# Substitutions in a minibinder against a bacterial response regulatory domain

The binder covered a largely helical surface of a bacterial response regulatory domain-containing protein, where hydrophobic side chains lay among charged residues and neighbouring loops. All structures and binding effects described here were computed, not measured.

Target sequence: MKEKILVVDDEEGIRFSFAELLKSEGYSVATADSLKNCRSIVDQENFDLIILDVGLGSENSIEAMDELKNRQPHCGIVVITGNPRVQGLVNARNRGAIDYLVKPVHRASLLYNVKKSLASQAKINQMR

Starting binder, 63 residues: MTVRELFERARRENPDLSDEQFASVFFSLYQFYKAENGKYSRFSEETLREALEAIEKWKRENQ

The predicted pose of the binder on its target:
């Protein structure tokens, strides 16, 4: 069974390039272009990992993490950002993000992080 | 052209790469392009030419 990953980013090129890379590694990948679209998708499908771009100045994305974890308690969340302010990263970690990545995201870093995060979340899910 | 069209055209020009290899090099090139140029708009034929040149450079360095 392939792990299912949701990529949430408002930028088509990021969604497309991430999806194509992750699919080539054997993952099942869906994409969302907004938090509204993300919410709709998670209401209809379960995911093993969400890669969530919080964007510059978007407090809604970080606050939405509690909502996403409530809707899919067995799903891990990795945050990505092009503007890594220290406080924003601390807030994401405190809201339960498994990890974070800073754009531009290198291939090896993405694949390592996804593999590690899926394994970490699976271990957490076994204890529940 | 869209990013999908750029991908498909560049893929077609590189039949010697596996799907994994092509997705990998395209991912890396796109992330670099984005970092240098900000948010994308439409991609031109010149963008395609530049991508194909970069892929050939990648092949020399990794094959």
């Amino acid at each position: 069974m392939k792990e299912k990953i949701l990529v949430v980013d408002d930028e088509e090129g990021i969604r497309f390039s991430f999806a194509e890379l992750l699919k080539s590694e054997g993952y099942s990948v869906a994409t969302a272009d907004s938090l509204k679209n993300c919410r709709s998708i998670v209401d209809q499908e379960n995911f093993d990992l969400i890669i969530l771009d919080v964007g510059l100045g978007s407090e809604n994305s970080i606050e939405a993490m509690d909502e996403l974890k409530n809707r899919q308690p067995h799903c891990g969340i990795v945050v990505i950002t092009g503007n890594p302010r220290v406080q924003g990263l601390v807030n994401a970690r405190n809201r339960g993000a498994i990890d974070y990545l800073v754009k531009p995201v290198h291939r090896a870093s993405l694949l390592y992080n996804v593999k590690k995060s899926l394994a970490s979340q699976a271990k957490i899910n076994q204890m529940r | 052209m869209t990013v999908r069209e750029l991908f498909e055209r560049a893929r077609r020009e590189n039949p010697d790469l596996s799907d994994e290899q092509f997705a990998s090099v395209f991912f890396s090139l796109y992330q670099f392009y984005k970092a240098e140029n900000g948010k994308y708009s439409r991609f031109s034929e010149e963008t395609l030419r530049e991508a194909l040149e970069a892929i050939e450079k990648w092949k020399r360095e990794n094959q």

Each step altered the incumbent, the best design up to that point, and was compared with it.

## Step 1: F27->Y

The binder bearing F27->Y was predicted to bind less well than the incumbent. F27, in binder helix 2, had packed against target S17, F18, L21, V105, R107 and L110. Tyrosine added a hydroxyl to this largely hydrophobic site, but no reliable pose emerged to show its effect.

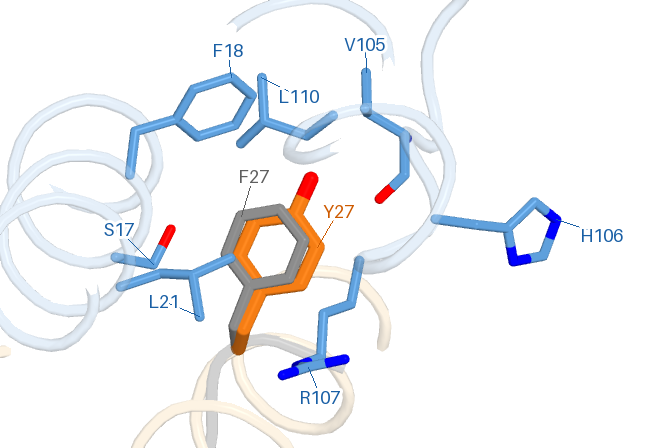
F27->Y overlaid on the earlier pose near target F18, L21 and V105, with the old side chain gray, the new one orange and target residues blue. In every panel, a dashed line is a polar contact in that particular model; the description keeps to bonds found in a majority of the models.

## Step 2: V3->L

V3->L moved predicted binding downward. V3, in binder helix 1, had rested against target E12, G13 and F16. Leucine kept the hydrophobic character but changed the shape, and the variant could not be placed with confidence.

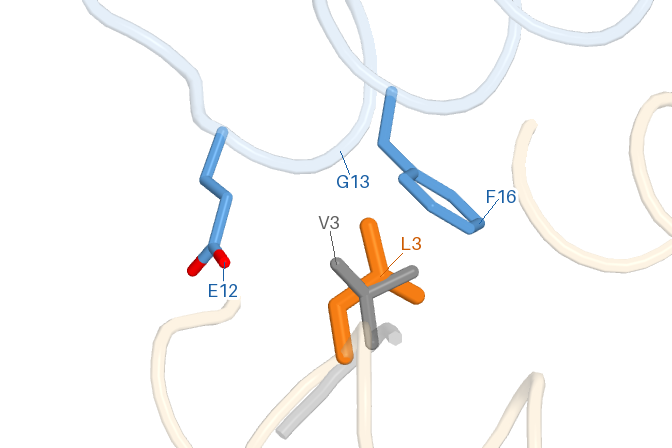
V3->L beside target E12, G13 and F16.

## Step 3: F27->W

The F27->W variant was expected to bind more weakly than the incumbent. Its pose was uncertain, but the larger indole may have fitted poorly between target F18, L21 and V105.

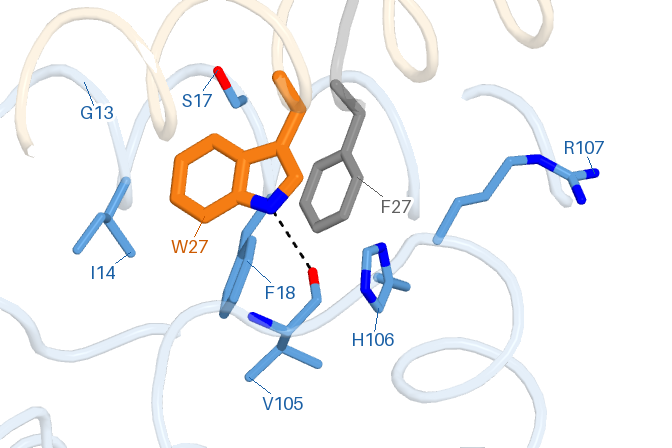
F27->W near target S17, F18, V105 and R107.

## Step 4: V3->N

With V3->N, the modelled association was weaker, and no dependable pose was found. A polar amide was plausibly a poor replacement for valine against target F16.

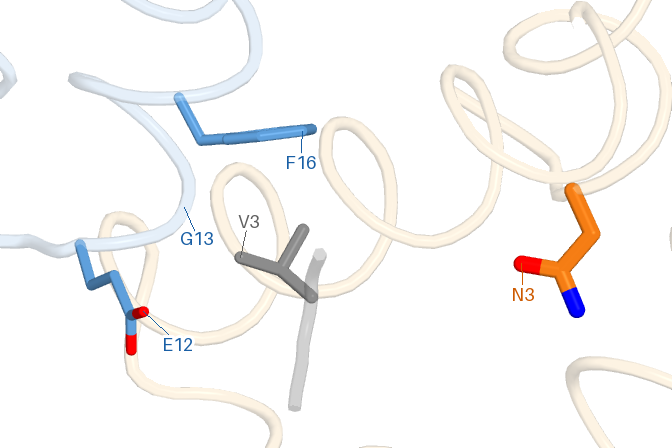
V3->N overlaid on the earlier pose beside target E12, G13 and F16.

## Step 5: Y30->N

The binder bearing Y30->N was predicted to hold the target less well. Y30, in helix 2, had covered target G13, I14 and S17. The variant's placement was unresolved, but asparagine probably could not replace the ring's broad surface.

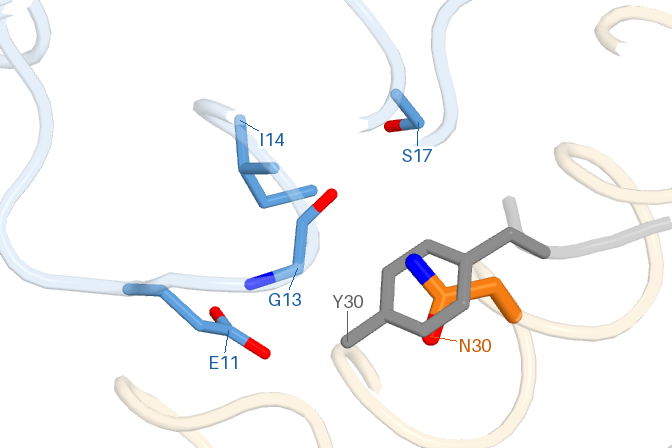
Y30->N overlaid on the earlier pose near target G13, I14 and S17.

## Step 6: F27->Y/S28->D

F27->Y/S28->D raised predicted binding, and the pair was carried forward. Y27 kept most of the phenylalanine's packing and hydrogen-bonded to the backbone of target V105. Binder S28 had only grazed target R107, whereas D28 packed against it and formed a salt bridge. Binder S24 lost its hydrogen bond to R107, and binder A35 its contact with target P104.

Because F27->Y alone had fared worse, the aspartate appeared to make the difference. It was never tested with F27, so the tyrosine's contribution remained unknown.

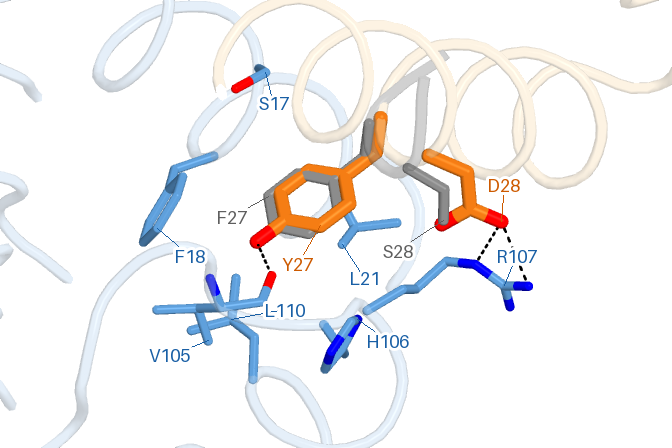
F27->Y/S28->D near target F18, L21, V105 and R107.

## Step 7: Q31->E

The Q31->E variant was expected to bind far more weakly, and its pose was unreliable. Q31, in helix 2, had hydrogen-bonded to target S17. Glutamate has a similar shape but is charged and lacks the amide's donor group, either of which could have mattered.

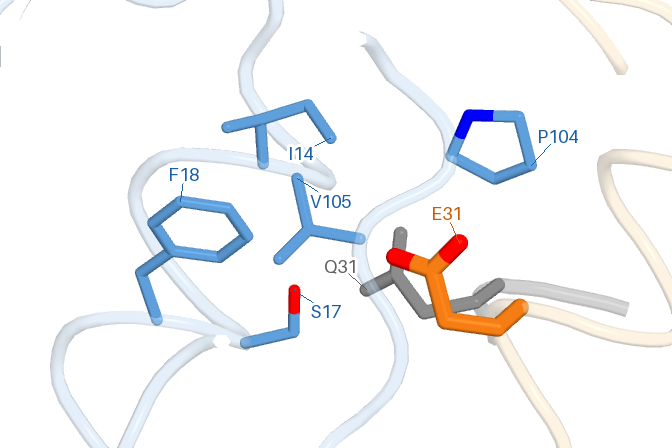
Q31->E near target I14, S17 and P104.

## Step 8: Y27->W

With Y27->W, the computed association was much weaker, with no trustworthy pose. Tryptophan removed the hydroxyl that had reached the backbone of target V105. As it had also fared poorly in place of phenylalanine, its bulk was a likely cause.

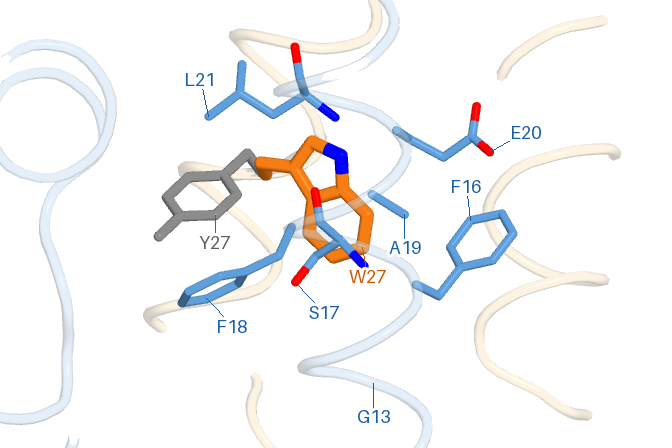
Y27->W overlaid on the earlier pose near target S17, F18 and L21.

## Step 9: F7->L

The binder bearing F7->L was predicted to bind far less well. F7, in helix 1, had packed against target F16 and E20. No convincing complex emerged, suggesting that the aromatic ring mattered for this contact or for the binder's own fold.

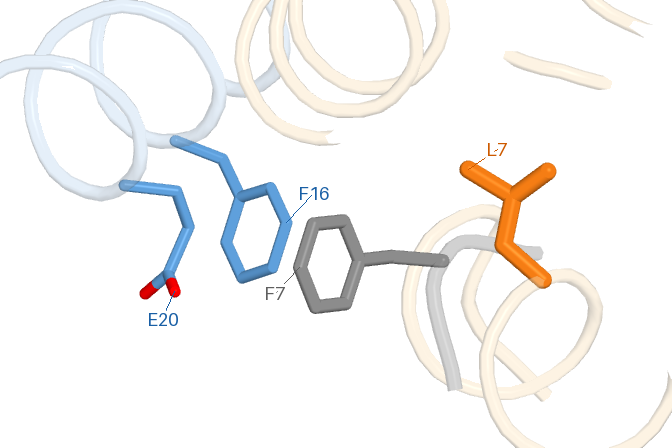
F7->L overlaid on the earlier pose beside target F16 and E20.

## Step 10: A23->I

A23->I shifted predicted binding upward and was retained. In helix 2, alanine had scarcely reached target E20, L21 and S24, whereas isoleucine packed against them, presumably filling spare space. Binder Y27 gained contact with target H106, and D28 traded packing on target R107 for a hydrogen bond to its backbone. Binder F7 lost contact with target E20, and Y30 with target S17.

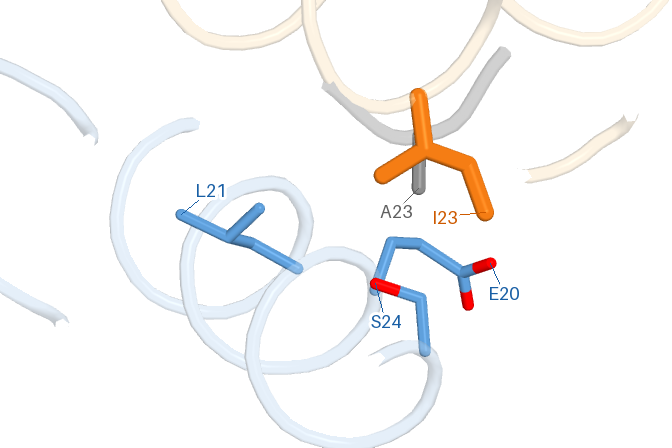
A23->I beside target E20, L21 and S24.

## Step 11: Q31->E

The Q31->E variant, now carrying I23, was again expected to bind far more weakly and lacked a credible pose. The added packing evidently did not compensate for replacing the amide that bonded to target S17.

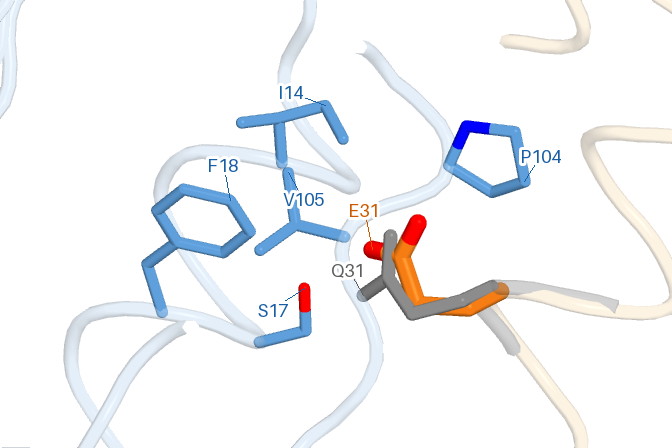
Q31->E near target S17, F18 and V105.

## Step 12: Q31->G

With Q31->G, the modelled association was much weaker and the pose undetermined. Glycine removed the side chain that bonded to target S17 and may also have loosened helix 2. Together with the glutamate results, this suggested a need for the amide itself, beyond simply avoiding charge.

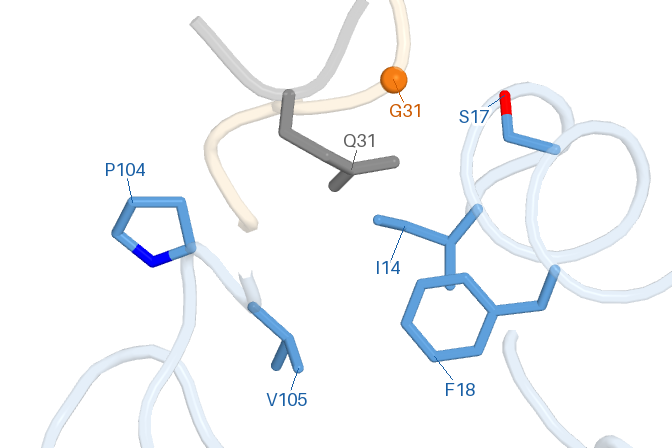
Q31->G near target I14, S17 and P104.

## Step 13: Y27->T

The binder bearing Y27->T was predicted to bind far less well and could not be positioned reliably. Despite its hydroxyl, threonine was probably too short to reach the backbone of target V105 or fill the space beside F18, L21 and L110.

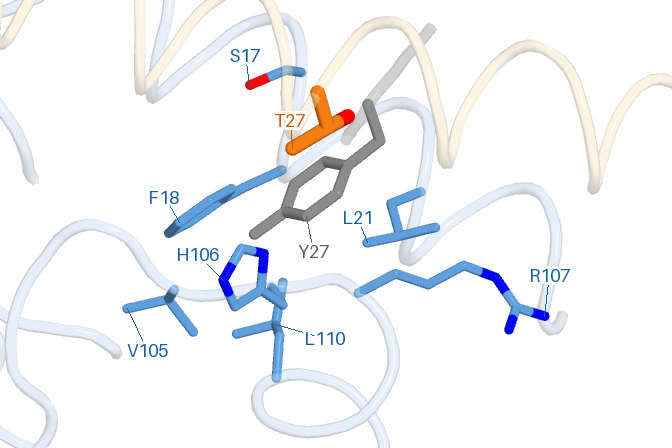
Y27->T near target F18, L21, V105 and L110.

## Step 14: T2->R

T2->R increased predicted binding and joined the incumbent. Threonine, in the binder's N-terminal loop, had made only marginal contact with target E12. The longer, positive arginine formed a salt bridge with it, the likely source of the gain.

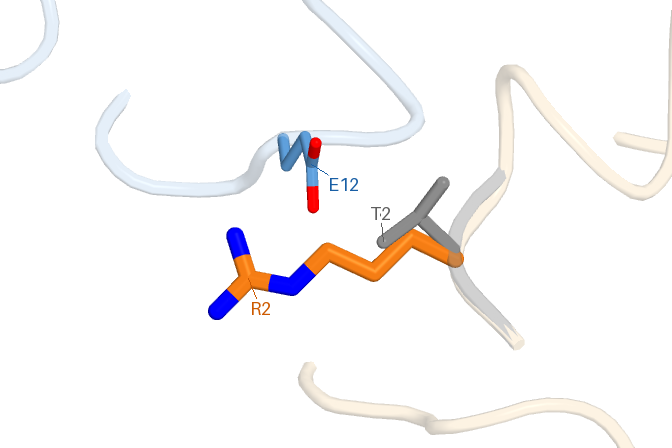
T2->R beside target E12.

## Step 15: E20->K

The E20->K variant was expected to bind more strongly and became the incumbent. Binder E20, in helix 2, had sat near the like charge of target E25, and lysine turned that apparent repulsion into a salt bridge. Binder S24 and D28 also gained packing on target R107, and Y30 hydrogen-bonded to target E11. The Y27 contact with H106 and the D28 bond to the R107 backbone were lost.

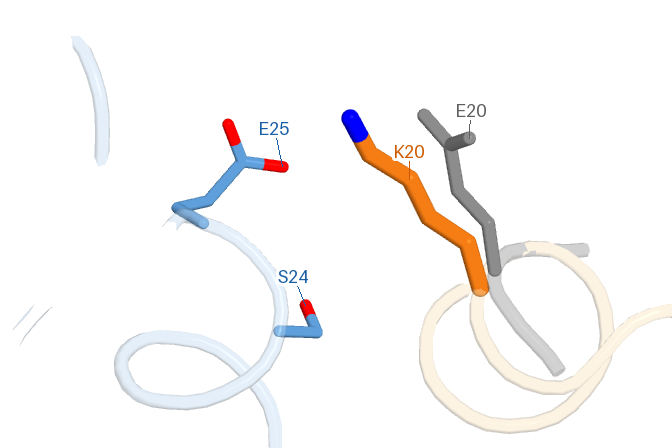
Binder E20->K beside target S24 and E25.

## Step 16: I23->M

With I23->M, the computed association was much weaker. Methionine still packed against target E20, L21 and S24, and binder F7, K20 and Y27 gained some packing. However, binder D28 lost its salt bridge to target R107, and Y30 its hydrogen bond to target E11. The longer, more flexible side chain may have shifted helix 2, although the local contacts did not explain so large a drop.

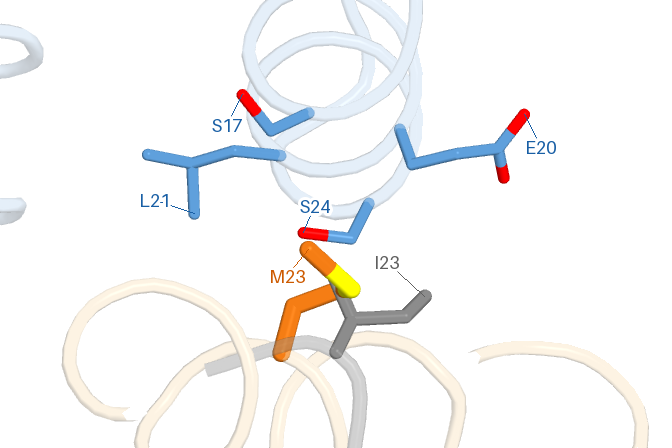
I23->M beside target E20, L21 and S24.

## Step 17: Y30->K

The binder bearing Y30->K was predicted to bind less well. Tyrosine had hydrogen-bonded to target E11 and covered G13, whereas lysine merely brushed I14 and S17. Binder K39 gained a backbone hydrogen bond with target E12, but the Q31 bond to target S17 disappeared, along with some V3 and K34 packing. As with asparagine, loss of the ring was a plausible cause.

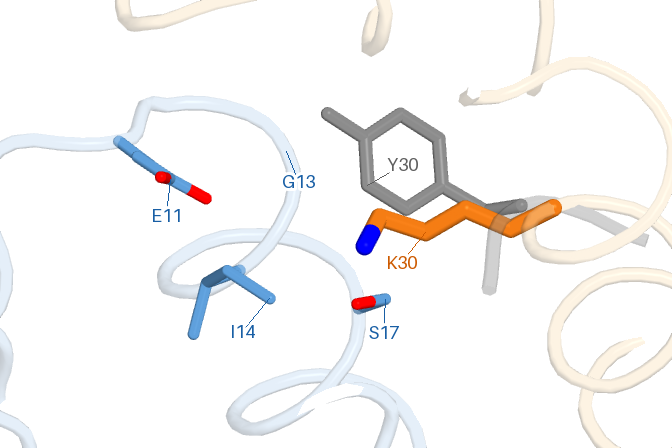
Y30->K near target E11, G13, I14 and S17.

## Step 18: V3->Y/K39->R

V3->Y/K39->R left predicted binding about level and was not adopted. Y3 packed against target G13, F16 and S17 and made a backbone hydrogen bond with E12. R39, in a binder loop, kept the lysine's salt bridge to target D10 and added one to E11, but approached the positive K103. Binder Q31 switched from target S17 to P104 and V105, and K34 lost packing on E11.

Gains and losses may have cancelled, but the two substitutions could not be separated. The tolerance of tyrosine here argued against size alone explaining the V3->L result.

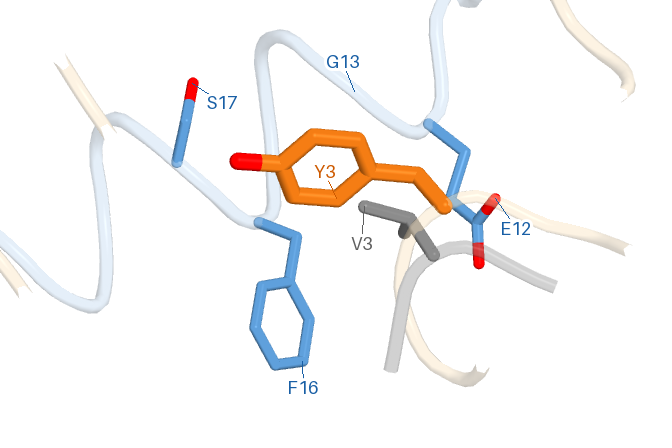
V3->Y beside target E12, G13, F16 and S17.

## Step 19: F32->K

The F32->K variant was expected to bind more strongly and was kept. Neither residue at this helix 2 position touched the target consistently, so contacts did not explain the gain. An effect on the binder's fold or overall charge was possible.

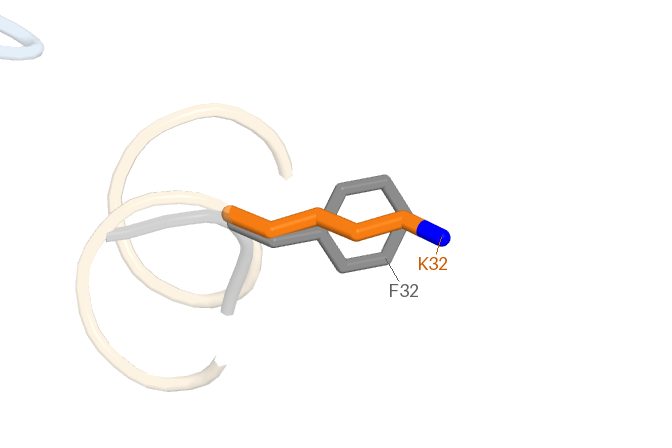
F32->K, with no target residue close enough to be drawn.

## Final design and target preferences

The best design carried T2->R/E20->K/A23->I/F27->Y/S28->D/F32->K. It was predicted to bind far better than the starting binder, with a confidently modelled interface.

Final sequence: MRVRELFERARRENPDLSDKQFISVFYDLYQKYKAENGKYSRFSEETLREALEAIEKWKRENQ

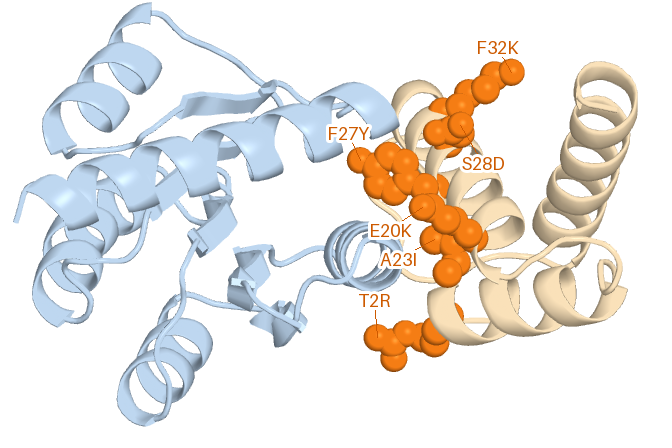
The final complex, with the target pale blue, the binder pale orange and side chains that differ from the start as orange spheres.

The predictions favored a six-membered aromatic ring at binder position 27, against target F18, L21 and L110, with tyrosine succeeding only alongside D28. Around it they favored isoleucine at 23 against target L21, tyrosine at 30 over G13, and glutamine at 31 near S17. In helix 1, F7 and V3 covered target F16.

At the margins, the predictions favored complementary charges: binder R2 opposite target E12, K20 opposite E25, and D28 opposite R107. Binder K34 and K39 kept salt bridges to target E11 and D10, and lysine was preferred at 32 without a direct contact.

They disfavored tryptophan or threonine at binder position 27, leucine or asparagine at 3, leucine at 7, methionine at 23, asparagine or lysine at 30, glutamate or glycine at 31, and a negative charge facing target E25.